Scientist: The target is a winged helix-turn-helix transcriptional regulator from Eubacteriales: MKNNFWNMLKEVESAYNFHRRKVMNKYSLSAIEVDVMLFLANNGGLNTAADIVSVRKISKSHVSLATDELYKKGYICKKVDSANRKRICLFITPKADEIVRYGQEQQEEFMKKIGDGFSEDEKRQFFDSFDRIIDNVRRFYNVKPKESTD

The starting design is a 93-residue minibinder: HHHHDEEDEEIKEAVEFLEEQMGLFIVMVLAEGGDSEIVQRSERRAQDLLEDLIDYIEEHMDGEEAEELLETLERMLDALPEYIYTMIPRRNQ

Predicted complex (target, then binder):
Amino acid sequence: MKNNFWNMLKEVESAYNFHRRKVMNKYSLSAIEVDVMLFLANNGGLNTAADIVSVRKISKSHVSLATDELYKKGYICKKVDSANRKRICLFITPKADEIVRYGQEQQEEFMKKIGDGFSEDEKRQFFDSFDRIIDNVRRFYNVKPKESTD
Amino acid sequence: HHHHDEEDEEIKEAVEFLEEQMGLFIVMVLAEGGDSEIVQRSERRAQDLLEDLIDYIEEHMDGEEAEELLETLERMLDALPEYIYTMIPRRNQ
Repeated sequence: MKNNFWNMLKEVESAYNFHRRKVMNKYSLSAIEVDVMLFLANNGGLNTAADIVSVRKISKSHVSLATDELYKKGYICKKVDSANRKRICLFITPKADEIVRYGQEQQEEFMKKIGDGFSEDEKRQFFDSFDRIIDNVRRFYNVKPKESTD
Repeated sequence: HHHHDEEDEEIKEAVEFLEEQMGLFIVMVLAEGGDSEIVQRSERRAQDLLEDLIDYIEEHMDGEEAEELLETLERMLDALPEYIYTMIPRRNQ
């Protein structure tokens, strides 16, 4: 019964899943297929299956299945990196533009609902306060930064 | 050991306090957006602190309590990229 913070994150995930299900239902996509498409659309430097696996806790096999289905549907294409034949880059195709736009709209609606009742100043003040908390923890508990020698 | 109990208690309190703030931090990241410069600054600071706490505990603590603290810290560290990279657009103005 300790630390309900991760329960709050589960509630946030449940709220996100509500919006993701709208995308899934409208375009007949699995949850992982939606996640892969929006990941690629939102993270322009990260476009391999390994990138998706490393950022999300989705198994390599599930990512592979989702990318194969998206490829078959024409929503992504695959290109081998000429400098590294083991690196397969994934790209959203124009056929998927509507899906990506709608998915991003659902993500923005989620953000607005999560942030409802907070002004821009309140959100900024939170991050400044959080940074101060970080500084206090370091100072009072002798938690020094790991030194980077260049 | 009296000295050990005080240090262990202080570190445990710090991790518990940070865990309380981390949940709200992630919610506020989702509300503000991942493209925000202040979010990116605070995320980097949070990651650095979590990593430094892990190093501190590995160096100065042992036993079951240390293992539980490390598991908690590693879970917090792992959660940050997932919520930022997958649940919000990164190209918002």

Where do they meet?

Colleague: I give binder residues by position, reserving names like F127 for the target. Binder helix 1 lies against a hydrophobic surface including F5, L9, F126, F127 and F130. Helix 2 pairs with charged D128, D131, D135 and R138. Helix 3 and the tail loop reach Y16, N42, N43, R56 and M111.

All structures and binding outcomes here are computed predictions, not measurements. Each mutant is compared with the parent, the best design so far, and its mutations carry forward only if it becomes the parent.

Scientist: What about G to M at position 23 and P to S at position 89?

Colleague: The helix 1 glycine grazes M8 and L9, while the tail proline rests on Q107, E108 and M111. Predicted affinity decreases. Methionine reaches F5 and M8, but serine keeps only Q107. Either bulk at position 23 or reduced tail packing could be responsible.

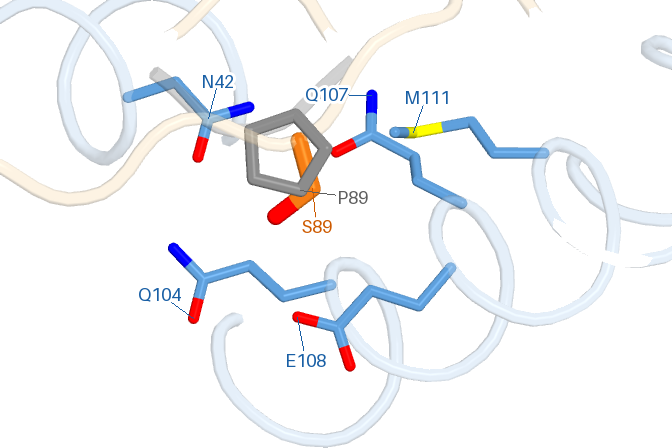
P to S at position 89, with the old side chain gray, the new one orange, and target residues including Q107, E108 and M111 blue. The close-ups each come from a single predicted structure, whose polar contacts are dashed; the text goes by what most predictions agree on, which may be fewer bonds.

Scientist: And I to V at position 26, E to R at 32, R to Q at 90 and R to S at 91?

Colleague: In helix 1, position 26 touches L9, and 32 meets F127 and forms a salt bridge with K123. Of the tail arginines, only 90 has a steady partner, N42. The set is predicted to weaken binding. Valine keeps L9, but the bridge and a tail hydrogen bond to N42 disappear, plausibly explaining the decline.

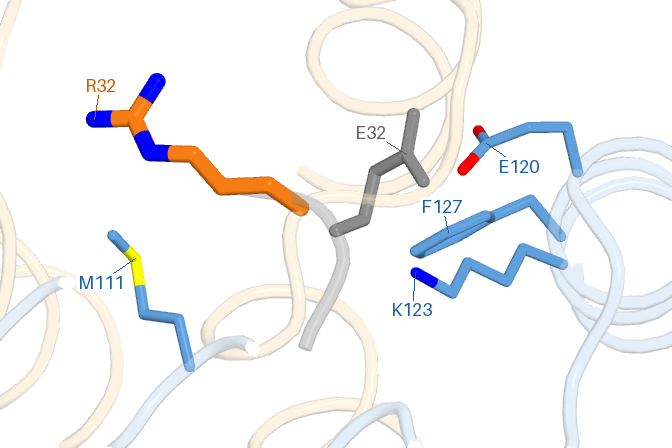
E to R at position 32, near target E120, K123 and F127.

Scientist: How about E to I at position 10, P to Y at 81, Y to N at 83 and P to H at 89?

Colleague: Position 10 in helix 1 touches Y141. In helix 3, 81 brushes V55 and 83 covers L9, while 89 holds the Q107 patch. These mutations are predicted to be harmful. Isoleucine keeps Y141, but asparagine leaves L9 and histidine only skims M111, suggesting looser packing.

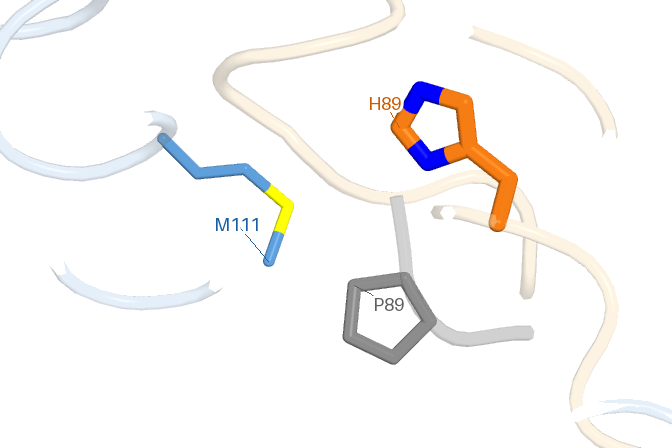
P to H at position 89 near target M111, with the parent overlaid on the mutant's pose.

Scientist: Suppose P to H at position 89 comes with I to Y at position 38?

Colleague: The proline lies on Q107, E108 and M111, the helix 2 isoleucine on R124 and F127. The pair is predicted to be harmless, without displacing the parent. Tyrosine keeps both partners and histidine finds Q104 and E108, so proline appears replaceable here.

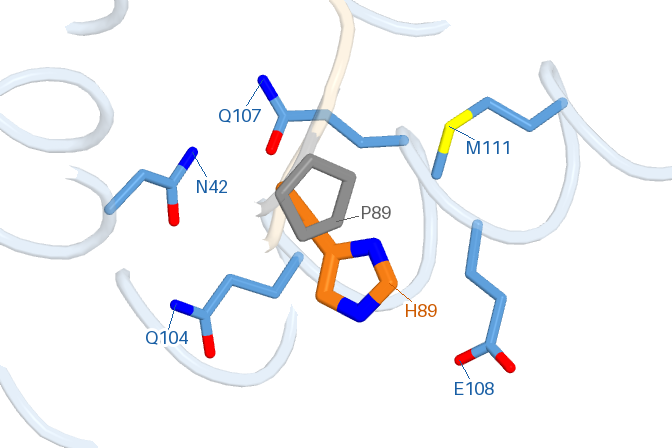
P to H at position 89, beside target Q104 and E108.

Scientist: What follows from A to Y at position 14 and Y to I at 85?

Colleague: The helix 1 alanine touches Y141, and the helix 3 tyrosine spans F39, N43, L46 and V55. Predicted affinity falls. Position 14 shifts to V137, and isoleucine retains only F39 and V55. Losing N43, including a backbone hydrogen bond, may matter.

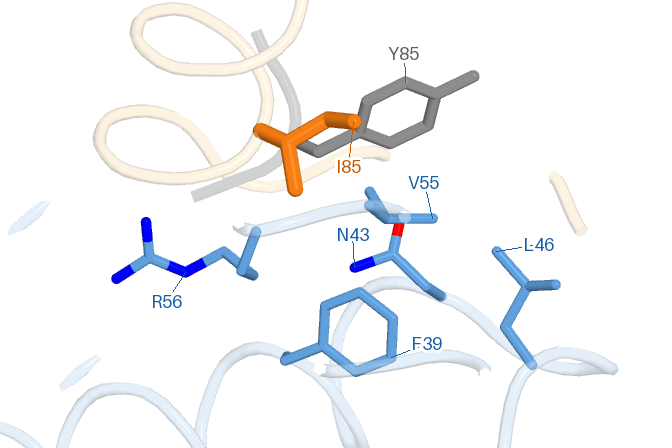
Y to I at position 85, among target F39, N43, L46 and V55.

Scientist: Consider M to N at position 28, D to Y at 48, M to Q at 76 and E to A at 82.

Colleague: Position 28 in helix 1 nestles among F118, K123, F126 and F127. Position 48 in helix 2 grazes R138; in helix 3, 76 grazes W6 and 82 pairs with R56. Predicted affinity decreases sharply. No reliable pose emerges, so new contacts are unknown, though polar asparagine probably suits that aromatic cluster poorly.

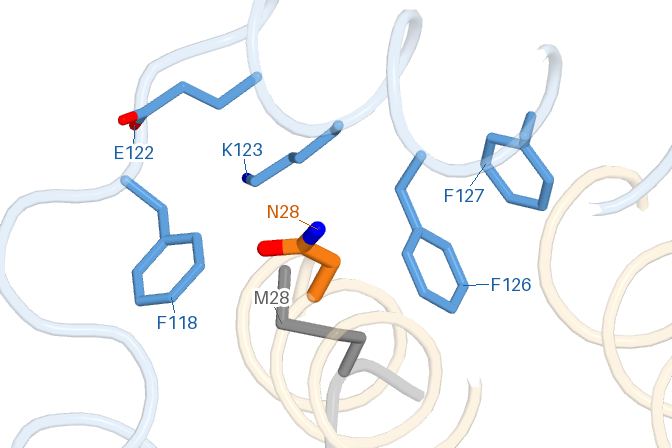
M to N at position 28, with target F118, F126 and F127.

Scientist: And E to V at position 16 with L to T at 49?

Colleague: The helix 1 glutamate has no steady partner, while the helix 2 leucine meets I134, V137, R138 and V143. Predicted affinity is about unchanged, and the parent stays. Threonine keeps I134 and hydrogen-bonds to R138, perhaps offsetting lost packing.

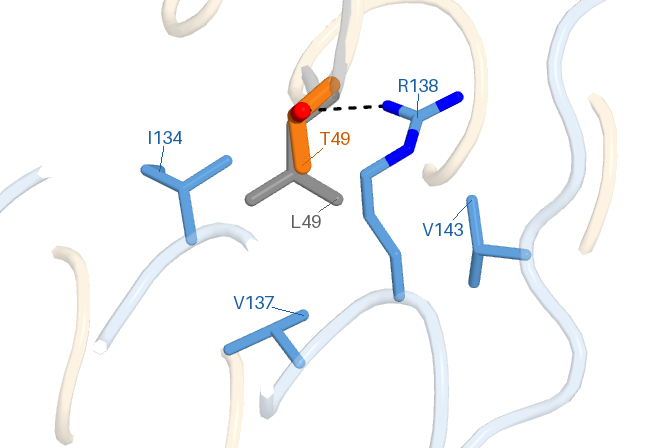
L to T at position 49, beside target I134 and R138.

Scientist: What about I to V at position 26, L to F at 30, E to N at 82 and P to D at 89?

Colleague: In helix 1, 26 touches L9 and 30 touches F110; 82 pairs with R56, and 89 covers the Q107 patch. This mutant is predicted to weaken binding. Phenylalanine adds V12, but aspartate leaves the patch and position 86 loses backbone hydrogen bonds to Y16 and Q107. Repulsion from E108 might displace the tail.

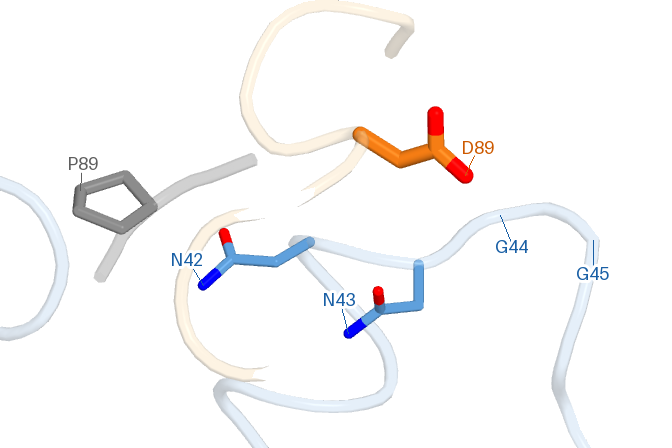
P to D at position 89 near target N42 and N43, with the parent overlaid on the mutant's pose.

Scientist: How do E to P at position 10 and G to A at 33 fare?

Colleague: The glutamate rests on Y141, and the loop glycine brushes M111. The pair is predicted to be harmful. Proline keeps Y141, but helix 2 loses its salt bridge to D128. Backbone strain is possible, since proline disrupts helices and alanine restricts loops.

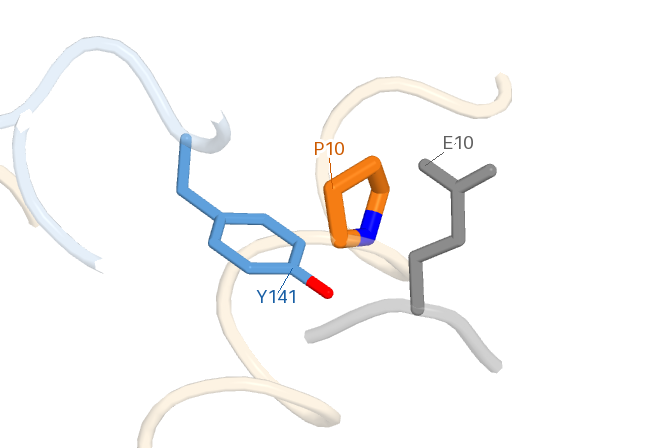
E to P at position 10, beside target Y141.

Scientist: What of V to S at position 39 and E to Y at 82?

Colleague: The helix 2 valine touches F127. The glutamate pairs with R56 but sits near negatively charged E13. Predicted affinity increases, and this becomes the parent. Serine keeps F127, tyrosine lies against R56, and position 42 gains a hydrogen bond to the F127 backbone. Tyrosine may relieve repulsion while preserving contact, though neither mutation is tested alone.

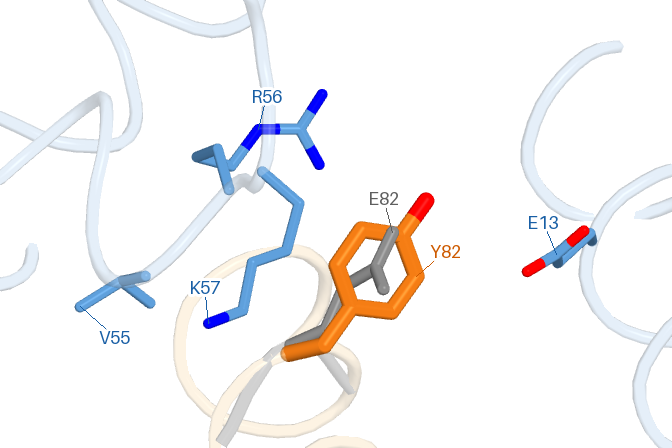
E to Y at position 82, near target E13 and R56.

Scientist: And L to V at position 24, M to F at 28, S to M at 39 and Y to R at 82?

Colleague: Position 24 in helix 1 touches M8 and F126, 28 the aromatic cluster, 39 F127, and 82 R56. Predicted affinity decreases. Those partners all remain, so contacts explain little, although arginine beside R56 could introduce repulsion.

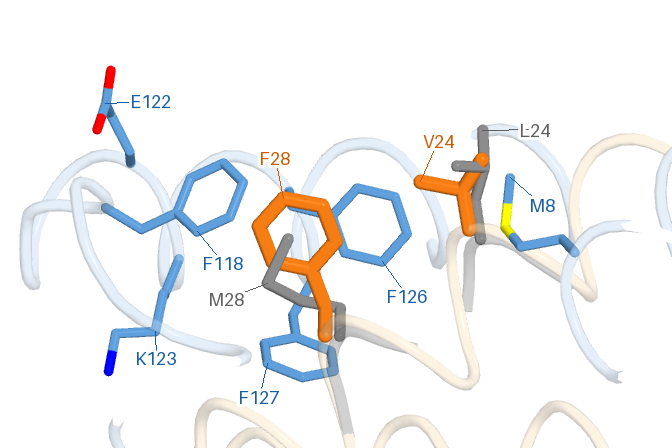
M to F at position 28 and L to V at 24, with target M8, F118, F126 and F127.

Scientist: Take E to D at position 19, S to A at 39, R to K at 41 and Y to G at 83.

Colleague: Position 19 in helix 1 meets F5 and W6. In helix 2, 39 touches F127 and 41 bridges to D128 and D131, while 83 contacts L9 and E13. The set is predicted to be very harmful. Aspartate shifts toward M1 and N4, lysine has no steady partner, and glycine loses the tyrosine's contacts. Several anchors probably fail together.

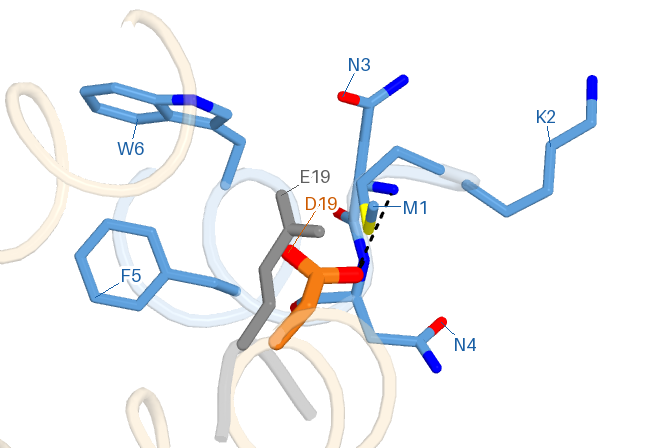
E to D at position 19, near target M1, N4, F5 and W6.

Scientist: What happens with L to M at position 18, M to E at 22, Y to H at 82 and P to L at 89?

Colleague: In helix 1, 18 skims V137 and 22 touches F5; 82 rests on R56, and 89 on the Q107 patch. Predicted affinity drops steeply. The pose is too uncertain to assign contacts, but a charge at position 22, facing hydrophobic surface, is one suspect.

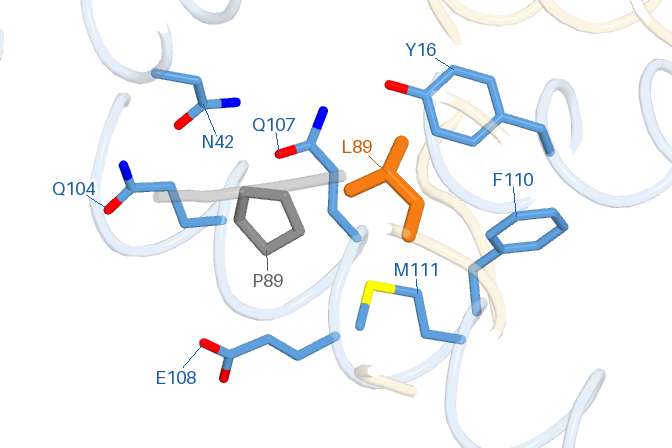
P to L at position 89 near target Q107 and M111, with the mutant overlaid on the parent's pose.

Scientist: How about G to A at position 23, F to L at 25, L to I at 30 and I to L at 84?

Colleague: Along helix 1, 23 grazes F5 and M8, 25 meets F126, F127 and F130, and 30 brushes V12 and M111. Position 84 in helix 3 lacks steady contact. The combination is predicted to strengthen binding and becomes the parent. Alanine settles against F5, M8 and L9, isoleucine against F110, M111 and I114, and 25 keeps F127 and F130. Together they probably improve the hydrophobic fit.

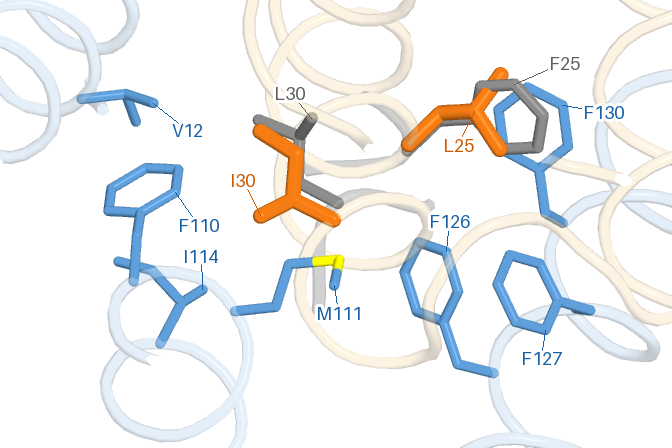
F to L at position 25 and L to I at 30, with target F110, I114, F127 and F130.

Scientist: And L to W at position 25, D to E at 78, Y to L at 85 and T to W at 86?

Colleague: Position 25 touches F127 and F130. In helix 3, 78 pairs with K57, 85 spans F39, N43, L46 and V55, and 86 hydrogen-bonds to Y16, R56 and Q107. Predicted affinity decreases. Both tryptophans reach more surface, but the K57 bridge and threonine's bond to R56 vanish. Added bulk may not repay those polar losses.

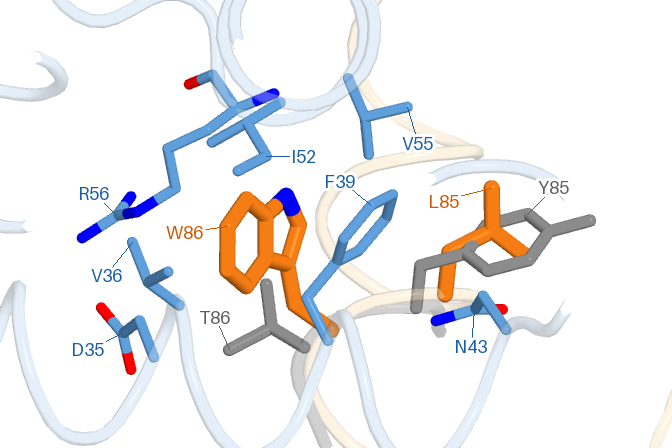
T to W at position 86 and Y to L at 85, near target F39, N43, V55 and R56.

Scientist: What about L to F at position 25, R to E at 75, P to R at 81 and R to N at 90?

Colleague: Position 25 meets F127 and F130, and 75 in helix 3 meets W6; 81 skims V55, and 90 skims N42. These are predicted to be harmful. Phenylalanine adds F126, and asparagine hydrogen-bonds to N42 and Q104. Losses elsewhere, at M8, D128 and the F127 backbone, may outweigh that.

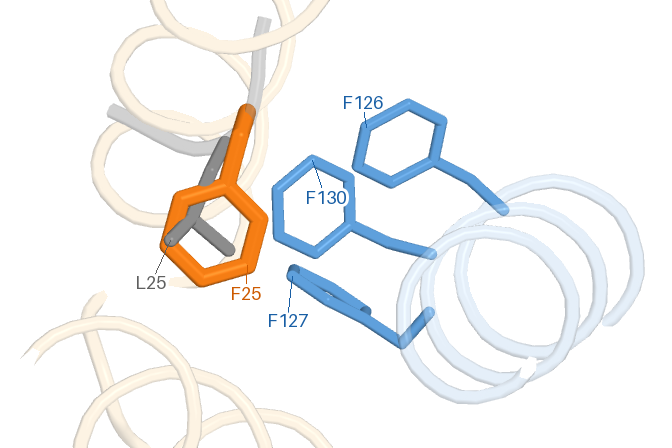
L to F at position 25, against target F126, F127 and F130.

Scientist: Suppose P to R at position 81 and R to N at 90 accompany I to M at 11 and Y to H at 85?

Colleague: Positions 81 and 90 skim V55 and N42, 11 in helix 1 grazes Y141 and V143, and 85 spans the patch around N43. This set is predicted to be helpful and becomes the parent. Methionine engages Y141, arginine engages V55, histidine hydrogen-bonds to N43, and the backbone at 90 bonds to N42. Histidine may supply polar pairing that isoleucine and leucine side chains cannot, though the credit remains shared.

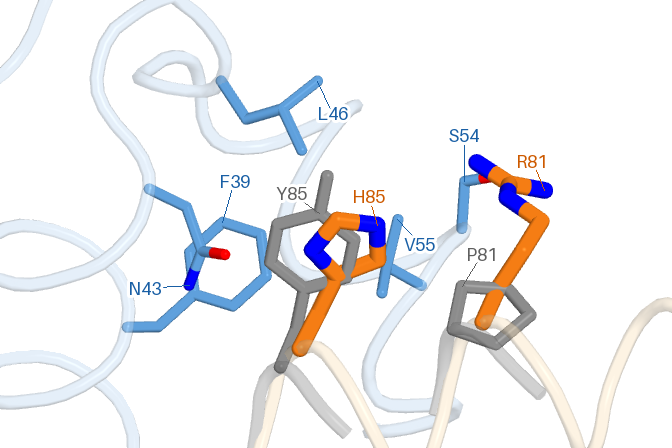
Y to H at position 85 and P to R at 81, beside target N43 and V55.

Scientist: And S to K at position 42 with R to M at 91?

Colleague: The helix 2 serine hydrogen-bonds to D131 and the F127 backbone, while the tail backbone at 91 bonds to N42. The pair is predicted to weaken binding greatly. Lysine forms a salt bridge with D131, but methionine loses N42, and positions 38 and 39 leave F127. The longer lysine may wedge helix 2 away.

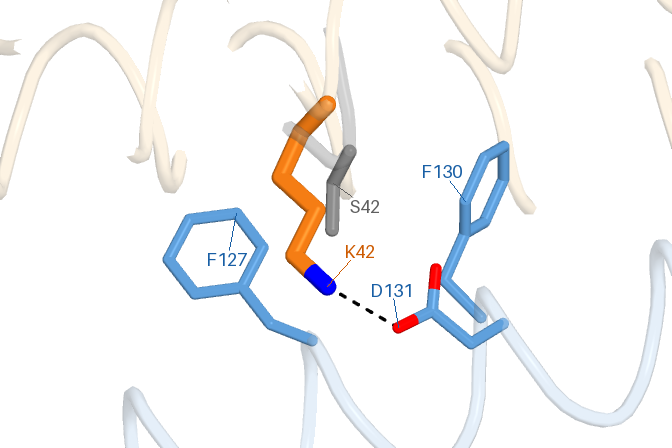
S to K at position 42, near target F127, F130 and D131.

Scientist: Which design is best overall?

Colleague: The one carrying M at position 11, A at 23, L at 25, I at 30, S at 39, R at 81, Y at 82, L at 84, H at 85 and N at 90. Its predicted affinity is far above the starting design's, and its interface is confidently modelled.

Its sequence is: HHHHDEEDEEMKEAVEFLEEQMALLIVMVIAEGGDSEISQRSERRAQDLLEDLIDYIEEHMDGEEAEELLETLERMLDALRYYLHTMIPNRNQ

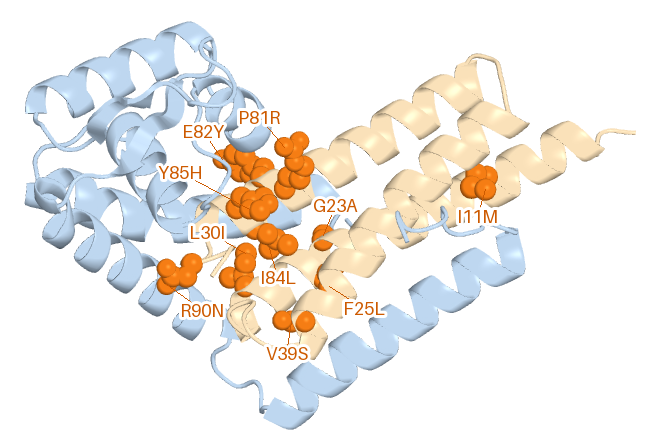
The final complex, with the target pale blue, the binder pale orange and side chains that differ from the start as orange spheres.

Scientist: So what does this target want from a binder?

Colleague: The predictions favor small to medium hydrophobic side chains along helix 1: alanine at 23 against F5, leucine at 25 and methionine at 28 around F126 and F127, and isoleucine at 30 against F110 and I114. In helix 2, they favor a small hydrogen-bonding serine at 42 and arginine at 41 facing D128 and D131. In helix 3, they favor polar rings, with tyrosines at 82 and 83 near E13 and histidine at 85 by N43, plus aspartate at 78 and threonine at 86 for K57 and R56.

Because the mutations come in groups, these preferences are inferences. They suggest avoiding polar residues at 22 and 28, long side chains at 42, charges at 82, and extra bulk that costs hydrogen bonds or salt bridges.